# Designing a minibinder for an Actinoplanes DUF4440 protein

The target is a DUF4440 domain-containing protein from Actinoplanes, or possibly one domain of it.

Target sequence: MQHEVAAAFEAYEKALISNDVEAILGFFAAGAVRYGLADQQVGLEEQRRWRLAQPPLPPGRFLRDTIISPYGDQVVVVNTRFGYPGRDVLGRQSQTWVRLPEGWRIVAAHVSEPLP

Starting binder sequence: MELSEEEKKELEAFREWAKEVAKKAKKLGIDIEVTAEAVIKDGKKKIKLISDKPEKLAEYMGAGEVDYEDYPLAAQ

Folding the sequences together gives this model.
Amino acid sequence: MQHEVAAAFEAYEKALISNDVEAILGFFAAGAVRYGLADQQVGLEEQRRWRLAQPPLPPGRFLRDTIISPYGDQVVVVNTRFGYPGRDVLGRQSQTWVRLPEGWRIVAAHVSEPLP
Amino acid sequence: MELSEEEKKELEAFREWAKEVAKKAKKLGIDIEVTAEAVIKDGKKKIKLISDKPEKLAEYMGAGEVDYEDYPLAAQ
Repeated sequence: MQHEVAAAFEAYEKALISNDVEAILGFFAAGAVRYGLADQQVGLEEQRRWRLAQPPLPPGRFLRDTIISPYGDQVVVVNTRFGYPGRDVLGRQSQTWVRLPEGWRIVAAHVSEPLP
Repeated sequence: MELSEEEKKELEAFREWAKEVAKKAKKLGIDIEVTAEAVIKDGKKKIKLISDKPEKLAEYMGAGEVDYEDYPLAAQ
């Protein structure tokens, strides 16, 4: 269960880096809610529209301090921090993954940065 | 300025990324050309995006000054 979500999370990060919008969306549940740093999406169509408009992520993205926390056999929370070379501030990323009939899916996602 | 071999490789990766930024912007009707340059800011080497239309680039990237560190990295 933790290994399944760890693998799915790794695949999700690769999809982000490749800017593969449909691959990214495939990791989200149909009704997933995402709050980004300055944006929000309720459901996949809002997220698709937003991701199609965004620039691709810059090179060099790295993760630190990833914590994968199971709560029973149906829910896993993934928390991580992300950064880029030359950027002093690390972002924070929280995802709730739920076991659905179609597989593990993100139902809630949040991205933040620490305040100055 | 002098760049190490590692820094030169990093700059080239950013130049390739800048081409992809411009390509995606053009698909959205934002007609810009974009490249990347190494600069010194506050005594530190940094990579900065440079465009023929810097105001449009800043609007597309969601940042005031288009510097590597200023990009909205919200697409997580």

Nothing here was measured: all structures and outcomes are computed predictions.

## The binder's helices and tail

How would binding shift if the binder took on Ala13→Leu/Gln76→Pro, in helix 1 and at the tip of its tail?

Prediction: It would probably strengthen. The contacts do not explain why. Ala13 rested against the target's Pro59, which leucine only grazes. Gln76 hydrogen-bonded through its backbone to the target's Tyr12, Arg34 and Arg51 and lay against Phe82 and Val111, whereas proline finds no stable partner. Both mutations are kept, though neither can be credited alone. This design becomes the parent sequence, the best so far, on which new designs are built and against which they are judged.

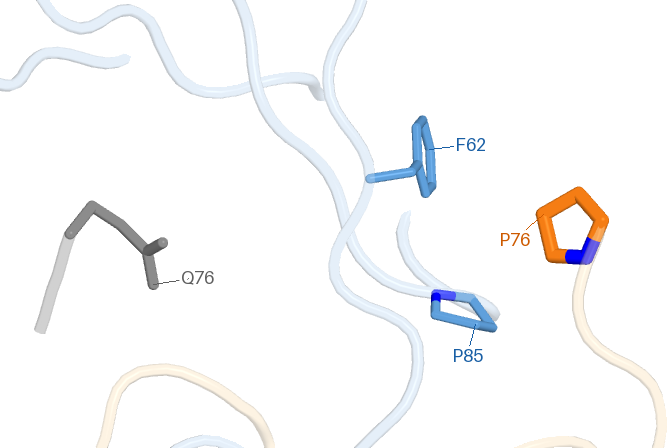
Gln76→Pro with the old binder laid onto the new pose, showing the old side chain in gray, the new in orange, and target residues Phe62 and Pro85 in blue. The close-ups each come from a single predicted structure, whose polar contacts are dashed; the description keeps to bonds found in a majority of the models.

Could Ala63→Leu/Val66→Met, in helix 2 and the loop after it, give the binder a tighter hold?

Prediction: No, the hold stays similar. Ala63 skimmed the target's Gln54 and Pro55, while Leu63 bonds to Gln54 through its backbone. Position 66 trades the target's Pro58 and Tyr84 for Arg87. Gains and losses may cancel, and the parent sequence stands.

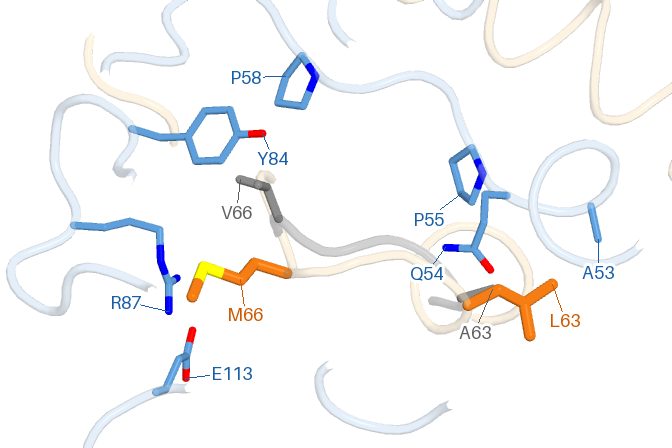
Ala63→Leu/Val66→Met with target residues including Gln54, Pro58, Tyr84 and Arg87.

Would Phe14→Leu/Val66→Thr, in helix 1 and the loop, tighten or loosen the grip?

Prediction: Loosen it. Leucine still meets the target's Pro59, but lacks phenylalanine's flat ring. Threonine, a polar counterpart of valine, gives up Pro58 and Tyr84, and the binder's Tyr71 also leaves Pro58. Poorer nonpolar packing is a plausible cause, through either mutation. Neither is kept.

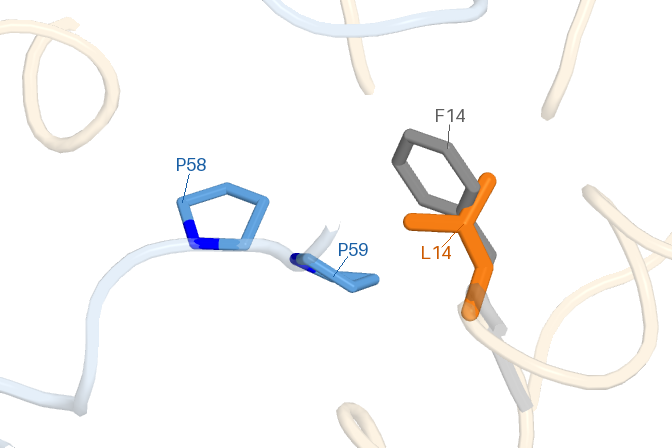
Phe14→Leu with the target's Pro58 and Pro59, the old binder laid onto the new pose.

Is the Pro76→Leu version, altered at the tail's tip, a better binder than the parent sequence?

Prediction: No, they are on par. Neither residue settles against the target, so leucine's nonpolar side chain seems to have nothing to add. Pro76 stays.

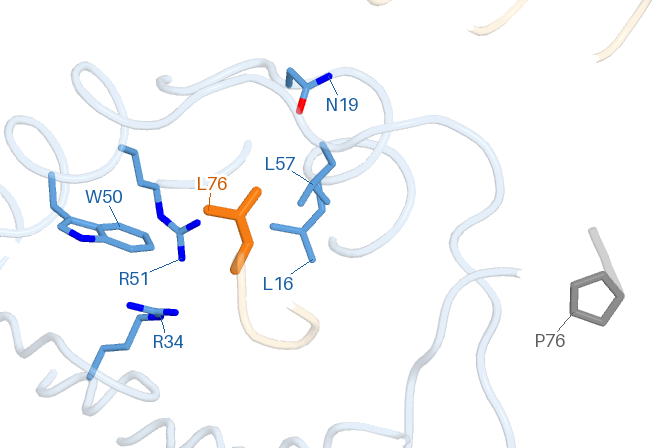
Pro76→Leu with target residues including Arg34, Trp50 and Arg51, the old binder laid onto the new pose.

## Along the target's Leu52 to Pro59 stretch

Is the Trp17→Leu/Val66→Leu variant, changed in helix 1 and the loop, worth pursuing for binding?

Prediction: No, it binds far worse, and no reliable bound arrangement emerges. Trp17 lay along the target's Pro56, Leu57, Pro58 and Pro59, hydrogen-bonding to the backbone of Pro56 and Leu57. Leucine offers neither the broad ring nor its NH donor. That is the likelier cause, although replacing Val66, which touched Pro58 and Tyr84, may contribute. Both mutations are dropped.

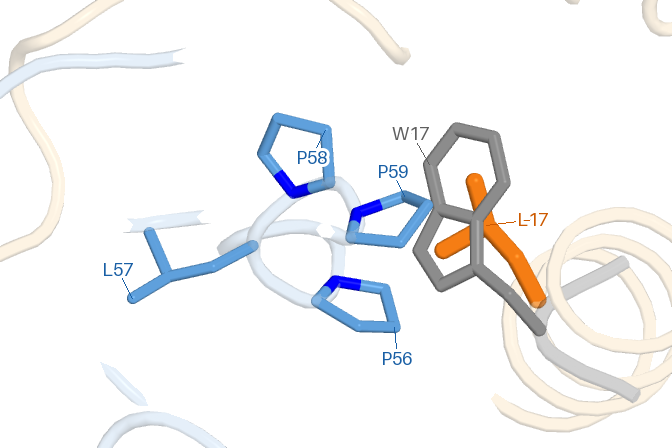
Trp17→Leu with the target's Pro56, Leu57, Pro58 and Pro59.

How would binding respond to Leu28→Ile/Tyr60→Phe, one in each helix?

Prediction: It would likely weaken. Isoleucine keeps leucine's contact with the target's Ala53, and phenylalanine keeps tyrosine's with Pro55 while adding Gln54, but the binder shifts. Isoleucine's branching near the backbone or the missing tyrosine hydroxyl could be responsible; this pair cannot tell us which. The parent sequence remains.

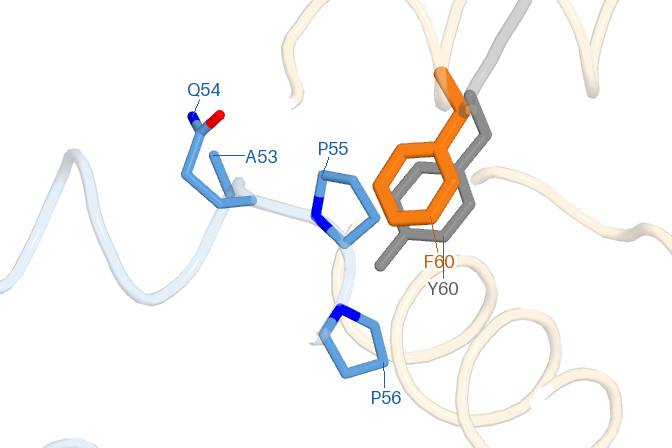
Tyr60→Phe with the target's Ala53, Gln54, Pro55 and Pro56.

Could Glu20→Arg/Leu28→Arg, both in helix 1, secure the binder more firmly?

Prediction: No, the hold is looser. Arg20 leans on the target's Pro56, which glutamate only brushed, and Arg28 adds a backbone hydrogen bond with Ala53 to leucine's packing there. These gains do not explain the decline. Perhaps long, charged side chains are costly to immobilize beside nonpolar residues. Neither is retained.

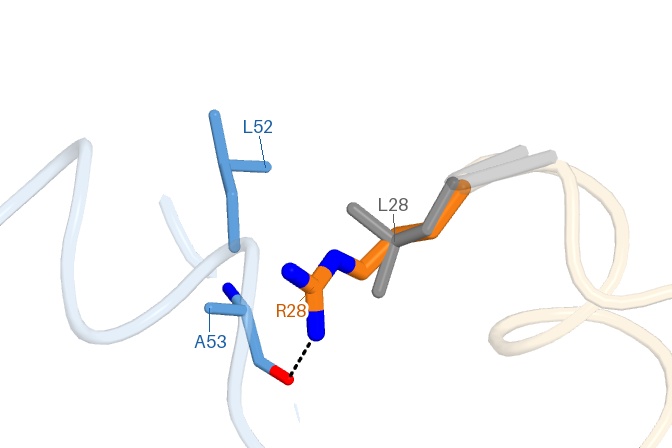
Leu28→Arg with the target's Leu52 and Ala53.

Would Lys24→Phe, in helix 1, tighten or loosen the grip?

Prediction: Loosen it. Lysine hydrogen-bonded to the target's Asn19 and to the backbone of Arg51 and Gln54, where a target helix ends, while packing against Leu52, Gln54 and Pro56. Phenylalanine touches Asn19 and Pro56 but cannot donate hydrogen bonds. Backbone carbonyls at a helix end suit a positive amine, which probably explains the loss. Lys24 stays.

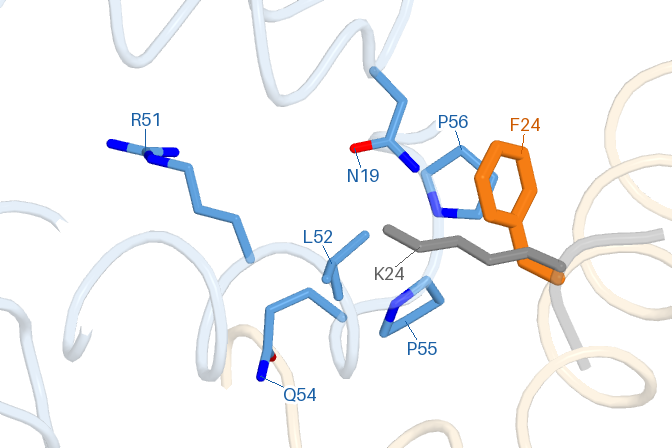
Lys24→Phe with target residues including Asn19, Arg51, Gln54 and Pro56.

Does Leu28→Phe, further along helix 1, make a better binder than the parent sequence?

Prediction: No, a much poorer one. The ring reaches the target's Leu52 as well as Ala53, and the binder's Val21 picks up Pro55, but Trp17 loses its packing on Pro56. The extra bulk may disturb how the helix sits. Leu28 is retained.

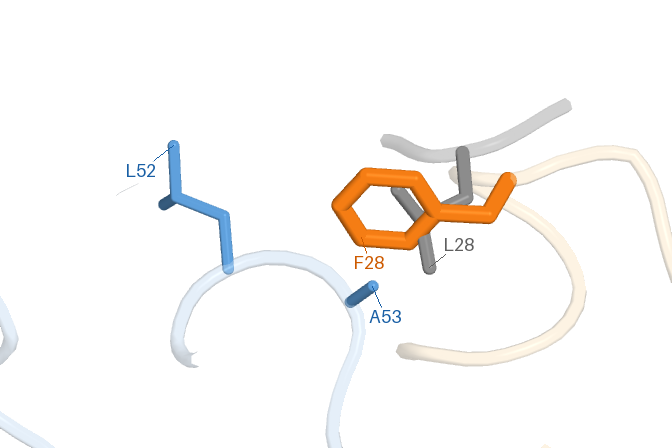
Leu28→Phe with the target's Leu52 and Ala53.

Is Ala63→Gln, in helix 2, worth pursuing for binding?

Prediction: Yes, it binds better. Like alanine, glutamine only skims the target's Gln54 and Pro55, though it also reaches Ala53. The benefit may be indirect: the binder's Tyr60 now packs against Gln54 and hydrogen-bonds to its backbone, while Lys24 releases Asn19. This design becomes the parent sequence.

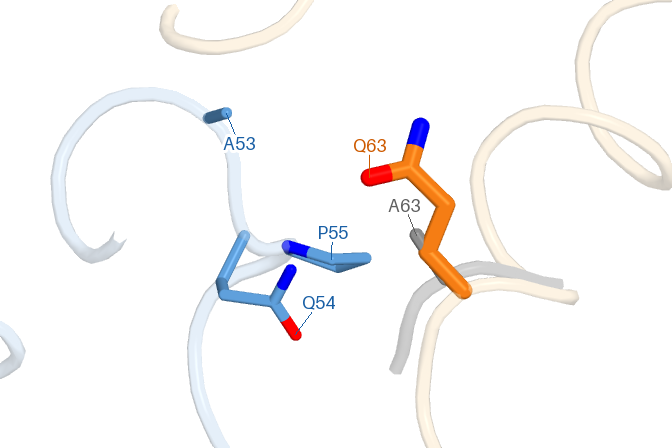
Ala63→Gln with the target's Ala53, Gln54 and Pro55.

How would binding shift with Val21→Ile in helix 1?

Prediction: It would probably not shift. Both branched, nonpolar side chains rest on the target's Pro56, so the extra carbon seems to add little. The binder's Glu65 and Tyr71 lose contact with the target's Arg87 and Pro85, respectively, at no evident net cost. Val21 stays.

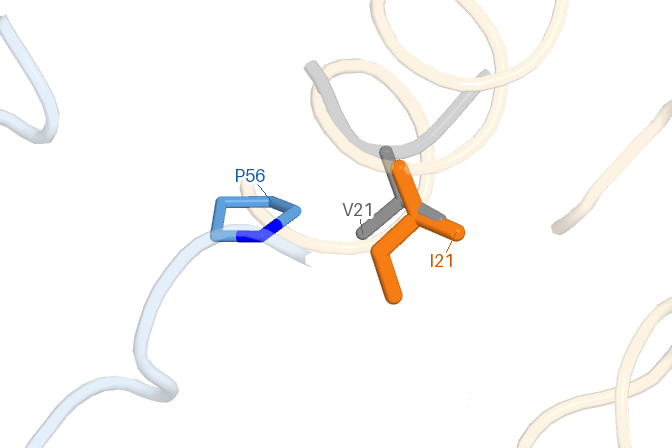
Val21→Ile with the target's Pro56.

## Around the target's Pro59 and Arg87

Could Glu65→Phe/Pro72→Ile, both in the binder's loop, give a tighter hold?

Prediction: No, a looser hold. Glu65 bonded through its backbone to the target's Arg87, and Pro72 lay against Pro85 and Gly86. Neither replacement makes lasting contact. The binder shifts, losing Val66's packing on the target's Tyr84 and Tyr60's bond to Gln54. The original residues may help shape the loop, and both stay.

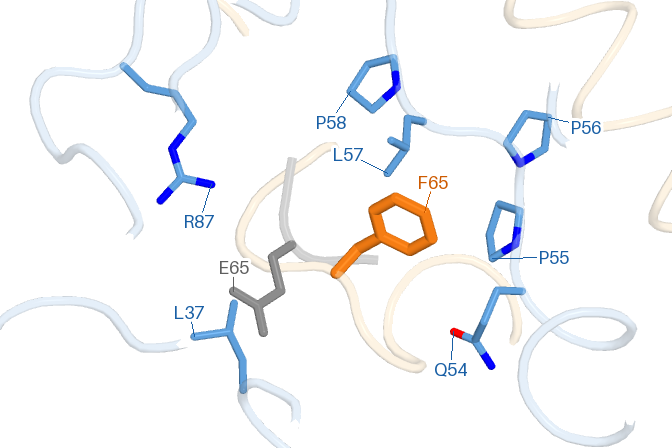
Glu65→Phe with target residues including Leu37, Pro58 and Arg87.

Would Phe14→His, in helix 1, tighten or loosen the grip?

Prediction: Loosen it. Histidine still meets the target's Pro59, but the binder moves: its Tyr71 and Pro72 leave the target's Pro85, and Glu65 leaves Arg87. A smaller, more polar ring may support this arrangement less well. Phe14 is kept.

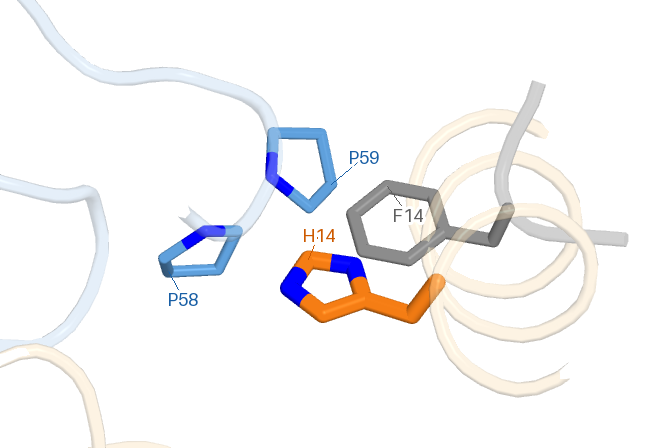
Phe14→His with the target's Pro58 and Pro59.

## Helix 2 and the surrounding interface

Is the Tyr60→Lys version, altered in helix 2, a better binder than the parent sequence?

Prediction: No, a far poorer one. Tyrosine covered the target's Gln54 and Pro55 and hydrogen-bonded to the Gln54 backbone. Lysine holds no stable contact, and the binder docks differently. A flexible, charged chain apparently cannot replace a ring against proline. Tyr60 stays.

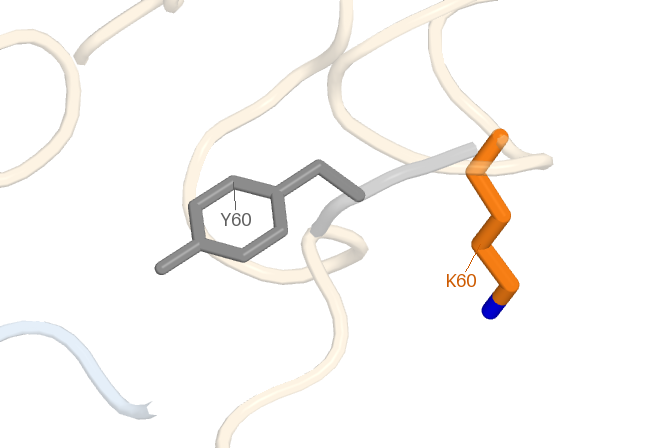
Tyr60→Lys with the old binder laid onto the new pose and no target residue near enough to draw.

Is the Tyr60→His/Gln63→Glu variant, also in helix 2, worth pursuing for binding?

Prediction: No, it binds much worse. Histidine keeps the target's Pro55 but loses tyrosine's packing and hydrogen bond at Gln54. Glutamate gives up glutamine's light touch on Ala53 to Pro55, and the binder shifts. The shorter ring, the new negative charge or both could be at fault. Neither is carried forward.

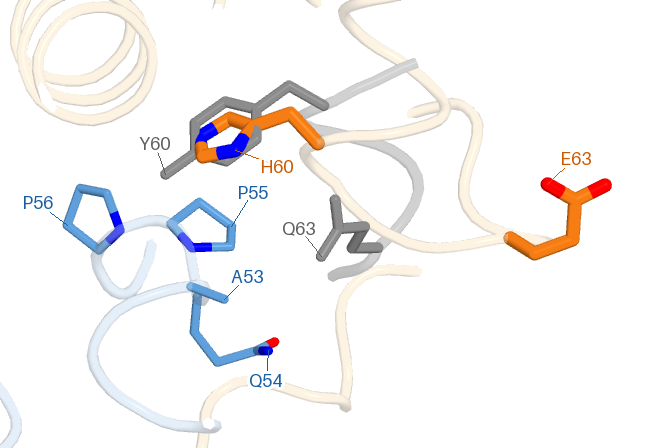
Tyr60→His/Gln63→Glu with the target's Ala53, Gln54, Pro55 and Pro56.

How would binding change with Phe14→Met/Tyr71→Gln, in helix 1 and the loop?

Prediction: It would likely weaken. Methionine keeps phenylalanine's contact with the target's Pro59. Tyr71 packed against Pro58 and Pro85 and hydrogen-bonded to the backbone of Pro59 and Gly60, whereas Gln71 bonds only to Arg87, through its own backbone. The binder shifts. Losing a ring that bridges two target loops may matter, but the mutations cannot be separated, and both are dropped.

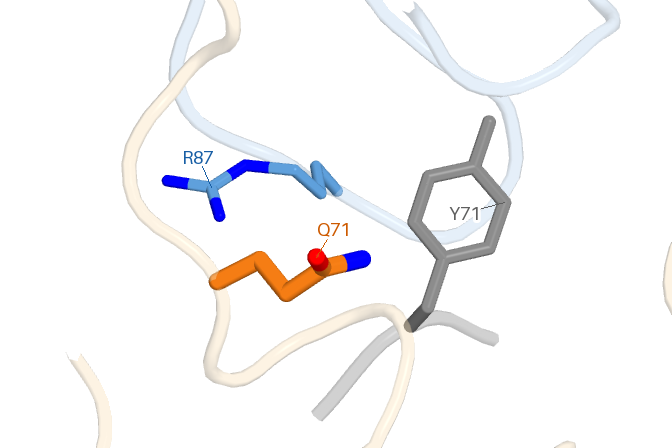
Tyr71→Gln with the target's Arg87, the old binder laid onto the new pose.

Could Glu20→His, in helix 1, give the binder a tighter hold?

Prediction: No, the hold stays similar. Histidine settles against the target's Asn19 and Pro56, where glutamate only grazed Pro56. Losses elsewhere may offset this, including the binder's Lys24 leaving Pro56 and Tyr60 no longer packing on Gln54. The parent sequence is unchanged.

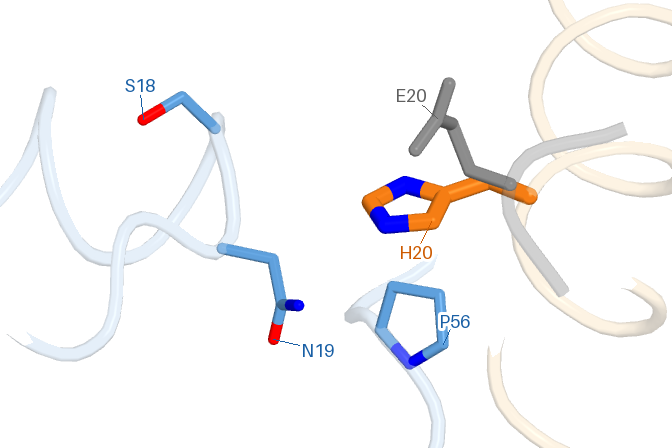
Glu20→His with the target's Ser18, Asn19 and Pro56.

## What the predictions favor

The best design carries Ala13→Leu/Ala63→Gln/Gln76→Pro. It is predicted to bind better than the starting binder, with a confidently modelled interface.

Final binder sequence: MELSEEEKKELELFREWAKEVAKKAKKLGIDIEVTAEAVIKDGKKKIKLISDKPEKLAEYMGQGEVDYEDYPLAAP

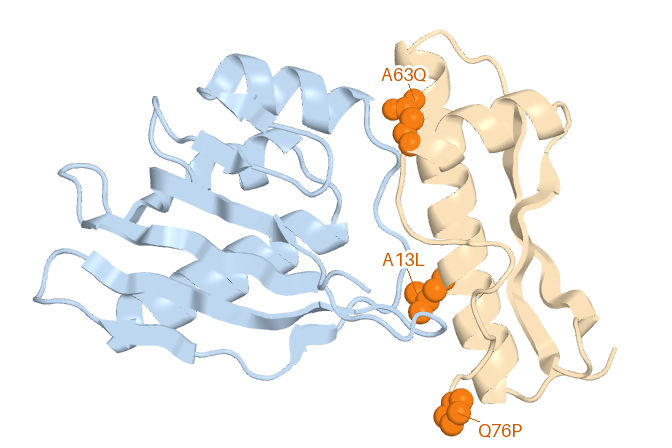
The whole final complex, with the target in pale blue, the binder in pale orange and side chains that differ from the start as orange spheres.

The predictions favor a binder that covers the target's proline-rich loop, Pro55 to Pro59, with aromatic rings and hydrogen-bonds to its backbone. Single mutations support the binder's Phe14 at Pro59, Tyr60 at Gln54 and Pro55, and Lys24 as a donor to the Arg51 and Gln54 backbone. Trp17 and Tyr71 also appear important, though each was replaced only alongside another mutation.

Around these binder residues, the predictions favor valine or isoleucine at 21, leucine at 28 and neutral glutamine at 63. Met61 adds packing on the target's Pro55, while Val66 and Pro72 meet the target's Tyr84 to Arg87 loop. Histidine at 20 and leucine at 76 make little predicted difference.

Avoid shrinking or removing the binder's interface rings, replacing Lys24 with a nonpolar group, or putting a bulky ring at 28. Judge each mutation by the whole interface, since a new local contact often comes with no gain in predicted binding.